A binder at this site had to cover a patch of nonpolar side chains on neighboring helices while accommodating the lysines, aspartates and glutamates around it. Burying greasy surface is generally favorable, but polar groups pulled out of water need new partners. The target was a putative transposase from Clostridiaceae, a YhgA-like domain-containing protein, and the sequence used may be just one domain of it.

Target sequence: MSKNVKKEMYHIHDKSYKDLYSKKEIAVDLLKNFVNKEFTKKLKPEDLTLVNKSYISSDYEESESDIVYKAKIGDTEAIFYILIEFQSRVDYRMPLRLLFYMCEILREFSKNEKHDKNDKSIKIPAVIPIVLYNGKEIWDVPTQLRNMFYNEEKFDSGVLNFTYDIFDVNNGFTKDELVNSKNVTAAIFLLDQKITPQEFLDRVKLIALFFDGLSNEELKAIKHWIKNTTEERLAVKSTEVLEASKEEVIKMVANNAFIIKEMEENAEKRGERIKAIEIAKNLLDVLDDETIAVKTGLSIEEIKKLRS

Starting minibinder, 67 residues: FPSKEILKAIEEGENPNDLWIELMKYLLKNKDKITEEDKEEVKKIIKIFKKYDLVGKEAIETLKLFL

Here is the predicted structure of the unmutated complex.
């Protein structure tokens, strides 16, 4: 029971990412703004079709943490595939695992197309692999398959190779980069970085104030993400912020800053008072109460208490 | 708001947090119209707020997002 519950908790974010990016509009946001290549810049949600079948062989654990989209290439009838893999831990086998997933996709394509071996015009769809990783450790896995081979530098162009895109949520993006991006994917990455509950709320306030281009559907997706990935009290407070007016959120920022500043000033005054009392104690044997009061700023009553 | 007016208001005893709130309301309402001259004024205001420790860290970081 406890062990199985902990495994499901480790995979909550993978499932939440899968649920999020199974929505075509949100998948396009990732592809346009973060993959940001010529073939992604013109993609529209209607160009994507979710592929629902699992192609993972029985030799691996069933992967429920991936998405495959069938996509249209620009204005042509040609298609390609996008594979998005969600990871919460570093996996140094990832280039090899991606190769197997890409082969399974192509194998399924080949079954359905029934290609003639004598057809000189045979073409197959490209498969574009993407890894979205939210673990703490730096993703230091090679981004090219060929880097996994023994002595790969000794082989020329004949070595099997591909590259994949890696989005290391915790280590690949700064807070400022994500806030300036102002899209739904940037909002999710901001909230999924390893941060304190207070920083989480501060970031929710930034989203409420600055992410004006979010659709109602995108805002709903962010709230749903928060509900599924954060503890209930933080999720309720975060939802209240996202539903508040900008004026209300501005006042929340001002009030928090004022409270923190007051606490810092009170701590400074306590430190000054402690030092003044130490000085006064050292002077009790040498100076009268009036002179000690002048030199330390303490009241005569306080100095008399120190003598008792 | 020009930085000189903010400084004058602070010198006249207005609450820096209230000035920060009004500045934020103005900047958010006019975000599509913020010129490079406006950004230079915001930088000056941030320097005033930081130099004299008039507002908290979250408030300063939020203003920087208009730059």
């Amino acid at each position: 029971m406890s062990k199985n519950v902990k495994k499901e908790m480790y995979h909550i974010h993978d499932k939440s990412y899968k649920d999020l990016y199974s929505k075509k509009e949100i998948a396009v946001d990732l592809l346009k703004n973060f993959v940001n290549k010529e073939f992604t810049k013109k993609l529209k949600p209607e160009d994507l079709t979710l592929v629902n079948k699992s192609y993972i062989s029985s030799d691996y654990e069933e992967s429920e943490s991936d998405i495959v989209y069938k996509a249209k290439i620009g204005d042509t009838e040609a298609i390609f595939y996008i594979l998005i893999e969600f990871q919460s831990r570093v996996d140094y086998r990832m280039p090899l695992r991606l190769l197997f997933y890409m082969c399974e996709i192509l194998r399924e394509f080949s079954k359905n197309e029934k290609h003639d071996k004598n057809d000189k015009s045979i073409k197959i769809p490209a498969v574009i692999p993407i890894v979205l990783y939210n673990g703490k450790e730096i993703w230091d896995v090679p981004t090219q398959l060929r880097n996994m081979f023994y002595n790969e530098e000794k082989f020329d162009s004949g070595v099997l190779n591909f590259t994949y895109d890696i989005f290391d949520v915790n280590n690949g993006f700064t807070k400022d980069e994500l806030v300036n991006s102002k899209n739904v994917t940037a909002a999710i990455f901001l909230l999924d970085q390893k941060i304190t509950p207070q920083e989480f709320l501060d970031r929710v306030k930034l989203i409420a104030l600055f992410f004006d281009g979010l659709s109602n559907e995108e805002l709903k997706a962010i709230k749903h993400w928060i509900k599924n990935t954060t503890e209930e009290r933080l999720a309720v407070k975060s939802t209240e912020v996202l539903e508040a007016s900008k004026e209300e959120v501005i006042k929340m920022v001002a009030n928090n800053a004022f409270i923190i500043k007051e606490m810092e000033e009170n701590a400074e005054k306590r430190g000054e008072r402690i030092k003044a009392i130490e000085i006064a104690k050292n002077l009790l044997d040498v100076l009268d109460d009036e002179t000690i009061a002048v030199k330390t700023g303490l009241s005569i009553e306080e100095i008399k208490k120190l003598r008792s | 708001f020009p930085s000189k007016e903010i400084l004058k208001a602070i010198e006249e005893g207005e609450n820096p947090n209230d000035l920060w709130i009004e500045l934020m309301k103005y900047l958010l309402k006019n975000k599509d119209k913020i010129t490079e001259e406006d950004k230079e004024e915001v930088k000056k205001i941030i320097k005033i707020f930081k130099k004299y420790d008039l507002v908290g860290k979250e408030a300063i970081e939020t203003l920087k997002l208009f730059l």

Every structure and outcome here reflects how a structure prediction model saw the interface, and none was measured in a laboratory.

The starting binder presented two helices to the target. From helix 2, Trp20, Ile21, Met24 and Leu28 gathered around target Ile250, while Lys25 and Lys31 formed salt bridges with target Glu247 and Asp212. From helix 4, Thr62, Leu65 and Phe66 lay against target Phe210, and Glu58 paired with target Lys205. A script chose the replacements, applying them each time to the best design so far.

## Design 1: L65Y

Computed binding went up sharply with L65Y. The binder's leucine on helix 4 had touched target Val179, Leu206 and Phe210. Tyrosine kept all three contacts and also reached target Asp176, resting against it and forming a hydrogen bond. Nearby, binder Glu61 gained a salt bridge with target Lys175. Tyrosine probably suited this boundary because its ring could cover nonpolar surface while its hydroxyl met the polar rim. This became the best design so far.

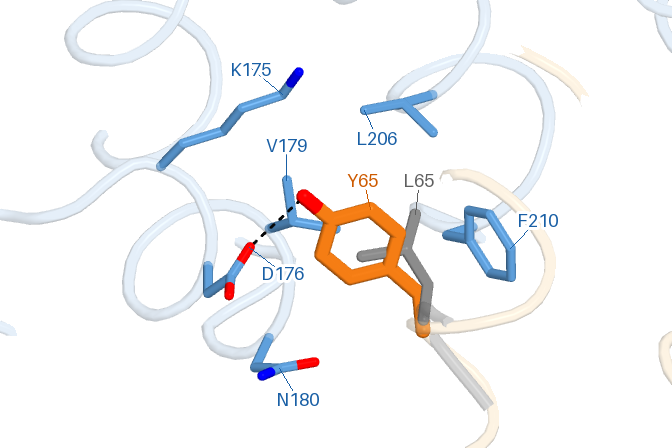
L65Y is shown with the old binder laid onto the new pose, the old side chain in gray, the new in orange, and target residues including Asp176, Val179, Leu206 and Phe210 in blue. Dashes in these pictures mark polar contacts in a single prediction; a bond that most other predictions lack is treated as absent in the text.

## Design 2: S3T

S3T was predicted to be harmless but brought no gain. Neither serine nor threonine at this helix 1 position made steady contact with the target, so the extra methyl group had no evident job at the interface. Ser3 was retained.

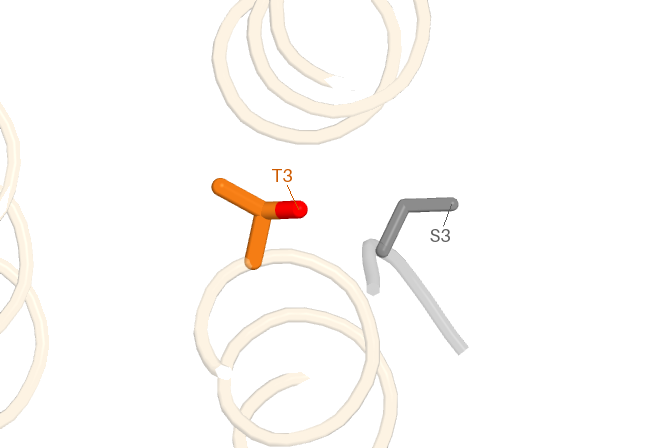
S3T is shown with the old binder laid onto the new pose and no target residue near enough to draw.

## Design 3: K51G/L54F/E61Q/Y65W

The combination K51G/L54F/E61Q/Y65W was predicted to be very damaging. Binder Trp65 covered the same target residues as tyrosine, plus Lys175, but lacked the hydrogen bond to Asp176. Neutral Gln61 gave up the salt bridge to target Lys175, while binder positions 51 and 54 had no steady contact before or after. Losing two polar links may have mattered, although the blame could not be divided among four simultaneous replacements. None was kept.

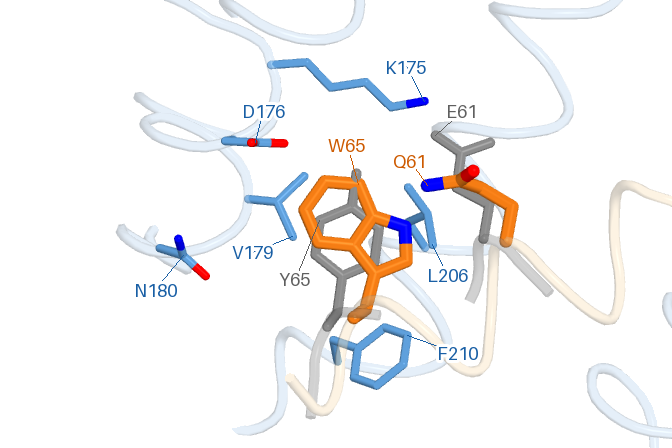
Y65W and E61Q are shown near target Lys175, Asp176, Val179, Leu206 and Phe210.

## Design 4: K51S/Y52F/T62D/Y65L

With K51S/Y52F/T62D/Y65L, computed binding fell steeply, and the design was dropped. The binder could no longer be placed reliably, so only its old contacts offered clues. Binder Lys51 and Tyr52 had no steady partners on the target. Y65L undid the earlier gain, and T62D put a charge where threonine had rested on target Phe210. Burying a carboxylate there could be costly, but that effect was not isolated.

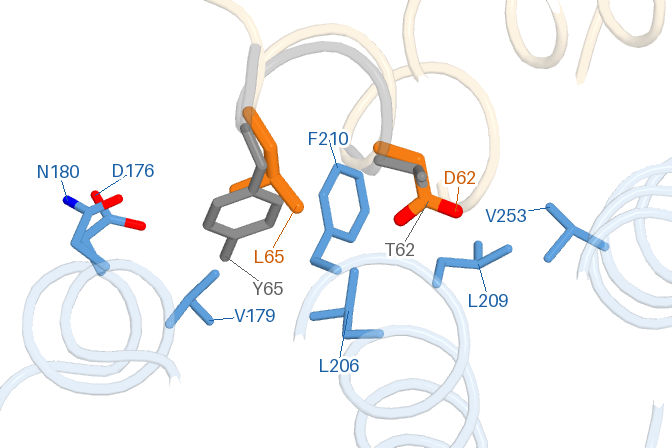
Y65L and T62D are shown with target residues including Asp176, Leu206, Leu209 and Phe210.

## Design 5: Y65M

The single replacement Y65M was predicted to be harmful. Methionine still touched target Val179 and Phe210, but lost Leu206 and both the packing and the hydrogen bond with Asp176. The salt bridge from binder Glu61 to target Lys175 also disappeared. A flexible nonpolar chain apparently did only part of tyrosine's job, and Tyr65 stayed.

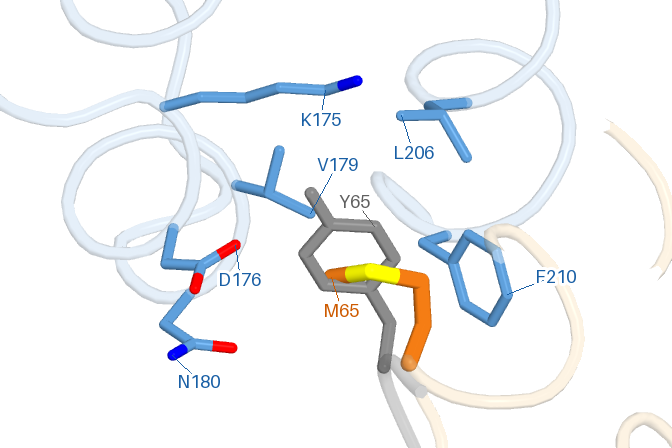
Y65M is shown beside target Asp176, Val179, Leu206 and Phe210.

## Design 6: Y65W

Computed binding went down with Y65W alone. Tryptophan lay against target Lys175, Asp176, Val179, Leu206 and Phe210, yet made no hydrogen bond to Asp176. Binder Glu61 lost its salt bridge, and binder Glu58 stopped packing against target Asp202. Leucine, methionine and tryptophan had now all fallen short of tyrosine, suggesting that a well-placed hydroxyl mattered more than bulk. The loss was milder than in design 3, so the other replacements there probably added harm. Tyr65 was again retained.

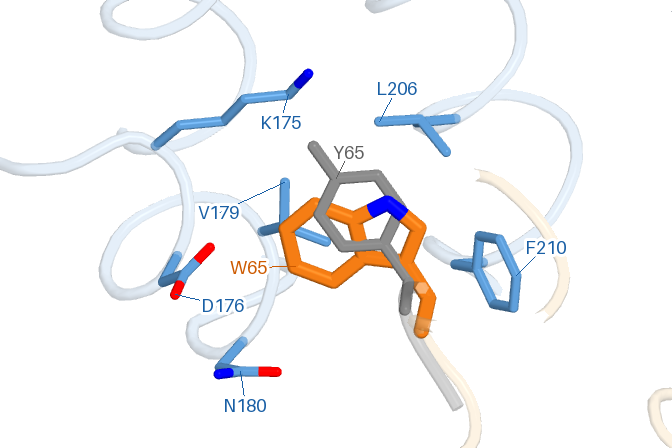
Y65W is shown among target Lys175, Asp176, Val179, Leu206 and Phe210.

## Design 7: E14H/G56A/A59D/E61Q

E14H/G56A/A59D/E61Q was predicted to be very harmful and was set aside. No dependable arrangement of the complex emerged. Beforehand, binder Glu14 had made no steady contact, Gly56 had grazed target Ala257, Ala59 had grazed target Val253, and Glu61 had paired with target Lys175. A new charge beside valine, a lost salt bridge and a less flexible loop were all possible causes.

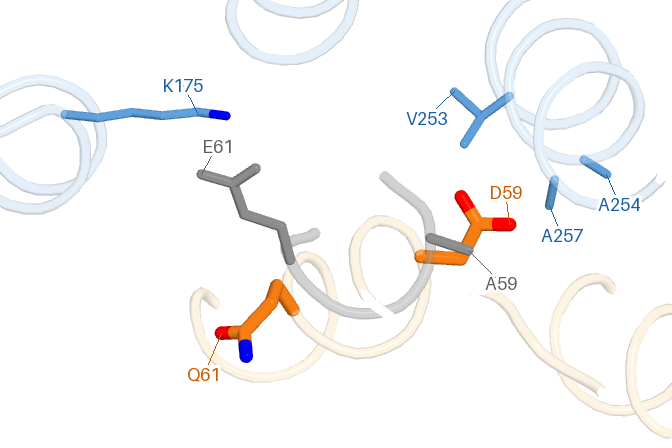
A59D and E61Q are shown with target Lys175, Val253, Ala254 and Ala257.

## Design 8: I21V/A59M/K64R/F66L

Together, I21V/A59M/K64R/F66L were predicted to be advantageous. On binder helix 4, Met59 reached across target Val253, Ala254 and Ala257, where alanine had only brushed Val253. Arg64 formed a salt bridge with target Asp176 that lysine had not made, and Leu66 preserved the contact with target Phe210. On helix 2, the shorter Val21 kept target Ile250 but lost Ala254.

The added nonpolar coverage and charge pairing plausibly outweighed that loss, though no single replacement could be credited. All four were carried forward in the best design so far.

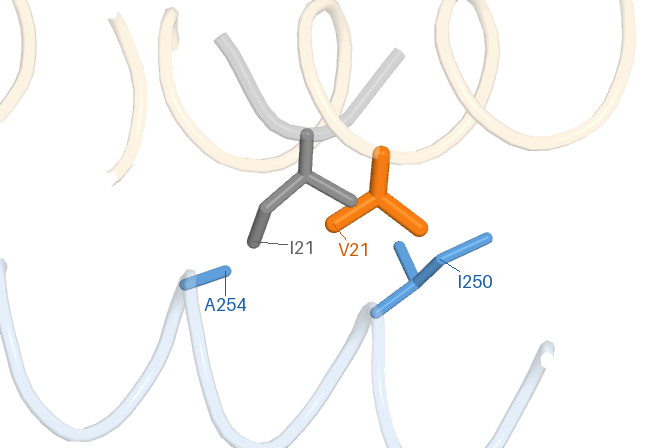
I21V is shown next to target Ile250 and Ala254.

## Design 9: E58L

E58L was predicted to be tolerated, with little change either way. Binder Glu58 had occupied a mixed environment, forming a salt bridge with target Lys205 while sitting close to the like charge of Asp202. Leucine removed both attraction and repulsion and nestled against target Asp202, Lys205, Leu206 and Val253. The binder also shifted, separating its Met59 from target Ala257 and its Thr62 from target Leu206. These effects may have cancelled, and Glu58 was kept.

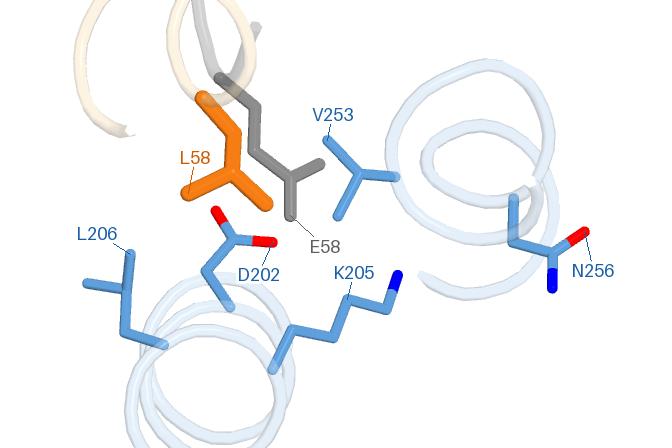
E58L is shown amid target Asp202, Lys205, Leu206, Val253 and Asn256.

## Design 10: K31Y/L54K/E58G/Y65K

Computed binding dropped heavily with K31Y/L54K/E58G/Y65K, and the binder's position became uncertain. The replacements removed the side chains that had paired with target Asp212 and Lys205, along with the tyrosine that had spanned target Asp176 and the nonpolar patch. L54K also put a positive charge where leucine had skimmed target Lys261. Any of these could have contributed, and the design was discarded.

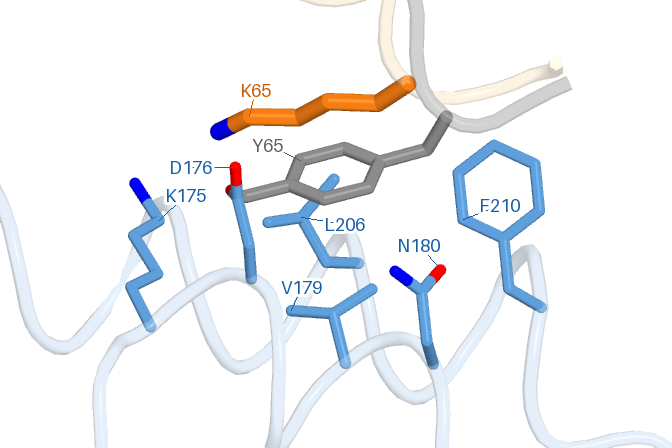
Y65K is shown with the variant laid onto the earlier design's pose, near target Asp176, Val179, Leu206 and Phe210.

## Design 11: L54N

The loop replacement L54N was predicted to be helpful. Binder Leu54 had made only glancing contact with target Lys261, and asparagine had no steady contact, so local interactions did not explain the result. Elsewhere, binder Asn17 gained a hydrogen bond to the backbone of target Ala254, while binder Lys25 came near the like charge of target Lys251. The loop change may have subtly altered how helix 2 sat. Asn54 joined the best design so far.

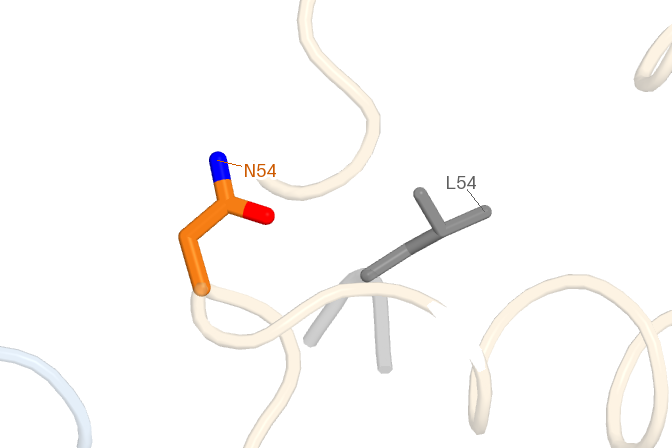
L54N is shown with the old binder laid onto the new pose and no target residue within drawing range.

## Design 12: N17L

N17L sent computed binding down. On binder helix 2, the hydrogen bond from Asn17 to the backbone of target Ala254 gave way to a nonpolar contact between leucine and target Phe258. Leucine is close to asparagine in size, but its side chain cannot form hydrogen bonds, and the new packing apparently did not compensate. Asn17 remained.

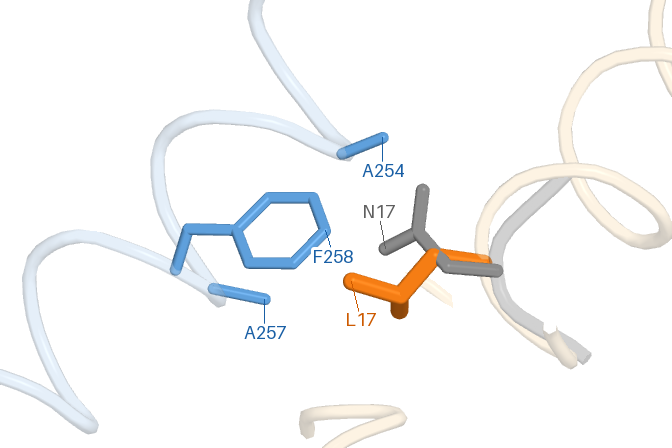
N17L is shown beside target Ala254, Ala257 and Phe258.

## Design 13: N17M

N17M was predicted to be damaging and was not adopted. Methionine touched both target Ala254 and Phe258, but it too gave up the backbone hydrogen bond. Two differently shaped nonpolar side chains had now fared worse than asparagine, strengthening the inference that the polar link was what counted here.

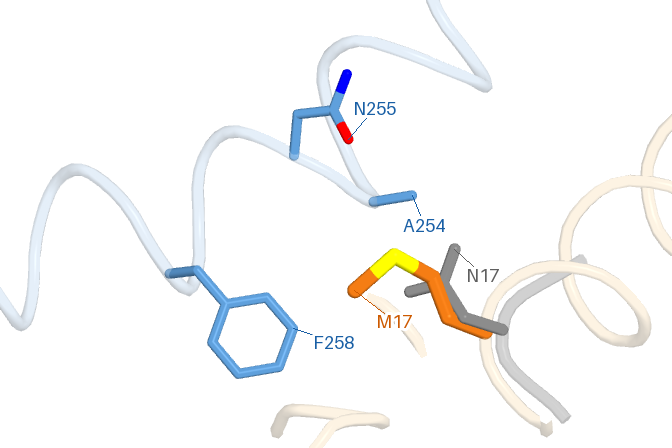
N17M is shown beside target Ala254, Asn255 and Phe258.

## Design 14: E58R

The charge reversal E58R left computed binding about level. Binder Glu58 had formed a salt bridge with target Lys205 and a hydrogen bond with Asn256, and had touched Val253. Arginine traded these for salt bridges with target Glu199 and Asp202, while approaching the like charge of target Lys175. Each charge thus met both attraction and repulsion, which may explain why glutamate, arginine and the earlier leucine performed similarly. Glu58 stayed in place.

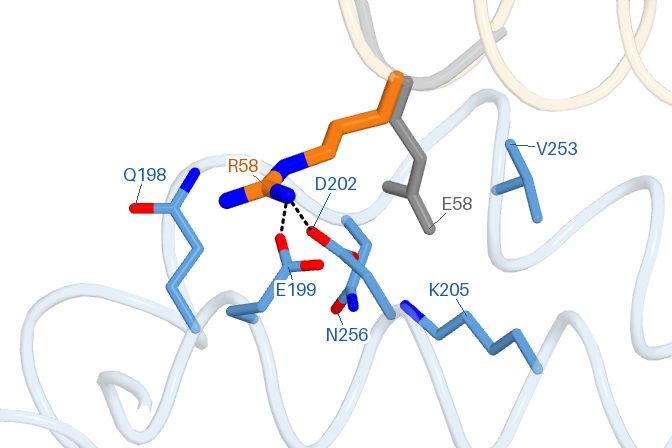
E58R is shown with target residues including Glu199, Asp202, Lys205 and Asn256.

## Design 15: W20F

W20F was predicted to be severely damaging. Phenylalanine on binder helix 2 touched the same target residues as tryptophan, namely Ile250, Val253 and Ala254. Elsewhere, binder Thr62 lost target Leu206, while target Lys251 gained a contact with binder Val21 and was no longer close to binder Lys25.

These changes did not readily explain so large a loss. The smaller ring may have filled the space less completely, since touching the same neighbors does not mean burying them equally well. Trp20 was retained.

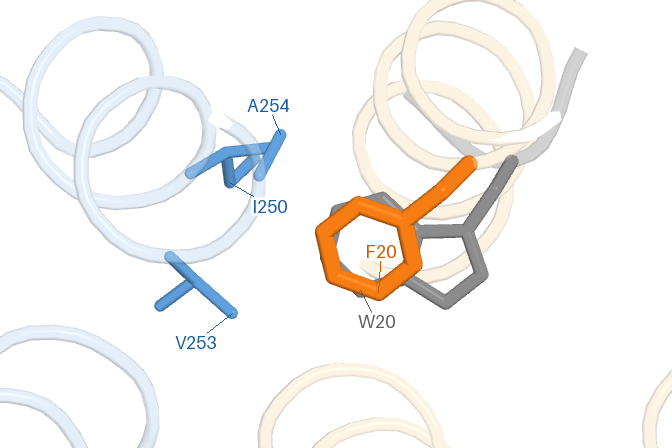
W20F is shown against target Ile250, Val253 and Ala254.

## Design 16: M24R/K31V/E58R/Y65I

With M24R/K31V/E58R/Y65I, computed binding went far down, and no trustworthy placement of the binder was found. M24R introduced a charge where methionine had covered target Ile250, K31V removed the partner of target Asp212, and Y65I removed the hydroxyl that could bond to target Asp176. Because E58R alone had been tolerated, suspicion fell on the other three or on the combination. None was carried forward.

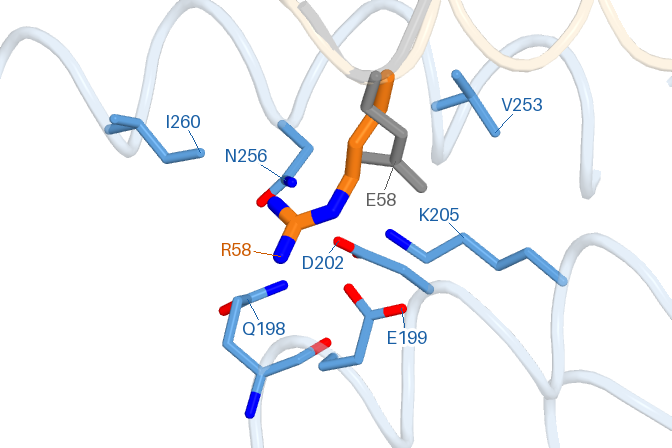
E58R is shown with the variant laid onto the earlier design's pose, near target Glu199, Asp202, Lys205 and Asn256.

## The final design and the target's preferences

Design 11 was the best overall, carrying I21V/L54N/A59M/K64R/L65Y/F66L. Its computed binding was far above that of the starting binder, and its interface was predicted with confidence.

Final sequence: FPSKEILKAIEEGENPNDLWVELMKYLLKNKDKITEEDKEEVKKIIKIFKKYDNVGKEMIETLRYLL

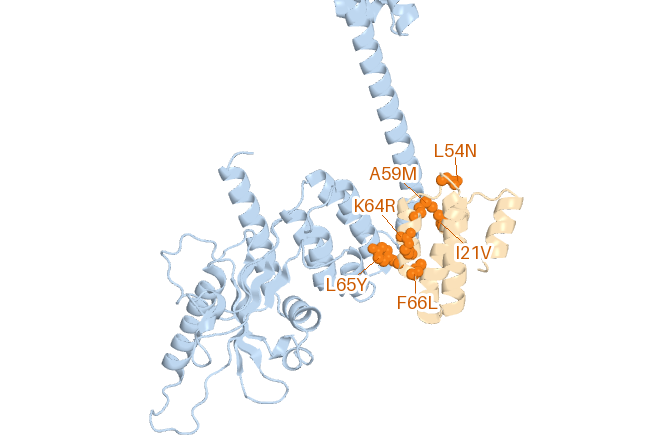
The whole final complex is shown with the target in pale blue, the binder in pale orange, and side chains that differ from the start as orange spheres.

The predictions favored a well-filled nonpolar center. Binder Trp20 covered target Ile250, Val253 and Ala254, with Val21, Met24, Leu28 and Met59 sharing that surface, while binder Leu28, Thr62 and Leu66 met target Phe210. Among these, the evidence was clearest for the large ring of Trp20. Val21, Met59 and Leu66 were supported only as a group with Arg64, whose salt bridge was not among the final contacts.

At the edges, the predictions favored specific hydrogen bonds: tyrosine at binder position 65 to reach target Asp176 while covering Val179, Leu206 and Phe210, and asparagine at position 17 to reach the backbone of target Ala254. Asparagine was also preferred to leucine at loop position 54, apparently indirectly. Binder Lys25, Lys31 and Glu61 complemented target Glu247, Asp212 and Lys175, though none was tested alone, and binder position 58 accepted either charge or leucine.

The predictions argued against shrinking Trp20 to phenylalanine, or trading the hydrogen bonds of Tyr65 and Asn17 for packing alone. More tentatively, because these changes came only in combinations, they disfavored charges at binder positions 24, 59 and 62, which faced the target's nonpolar patch.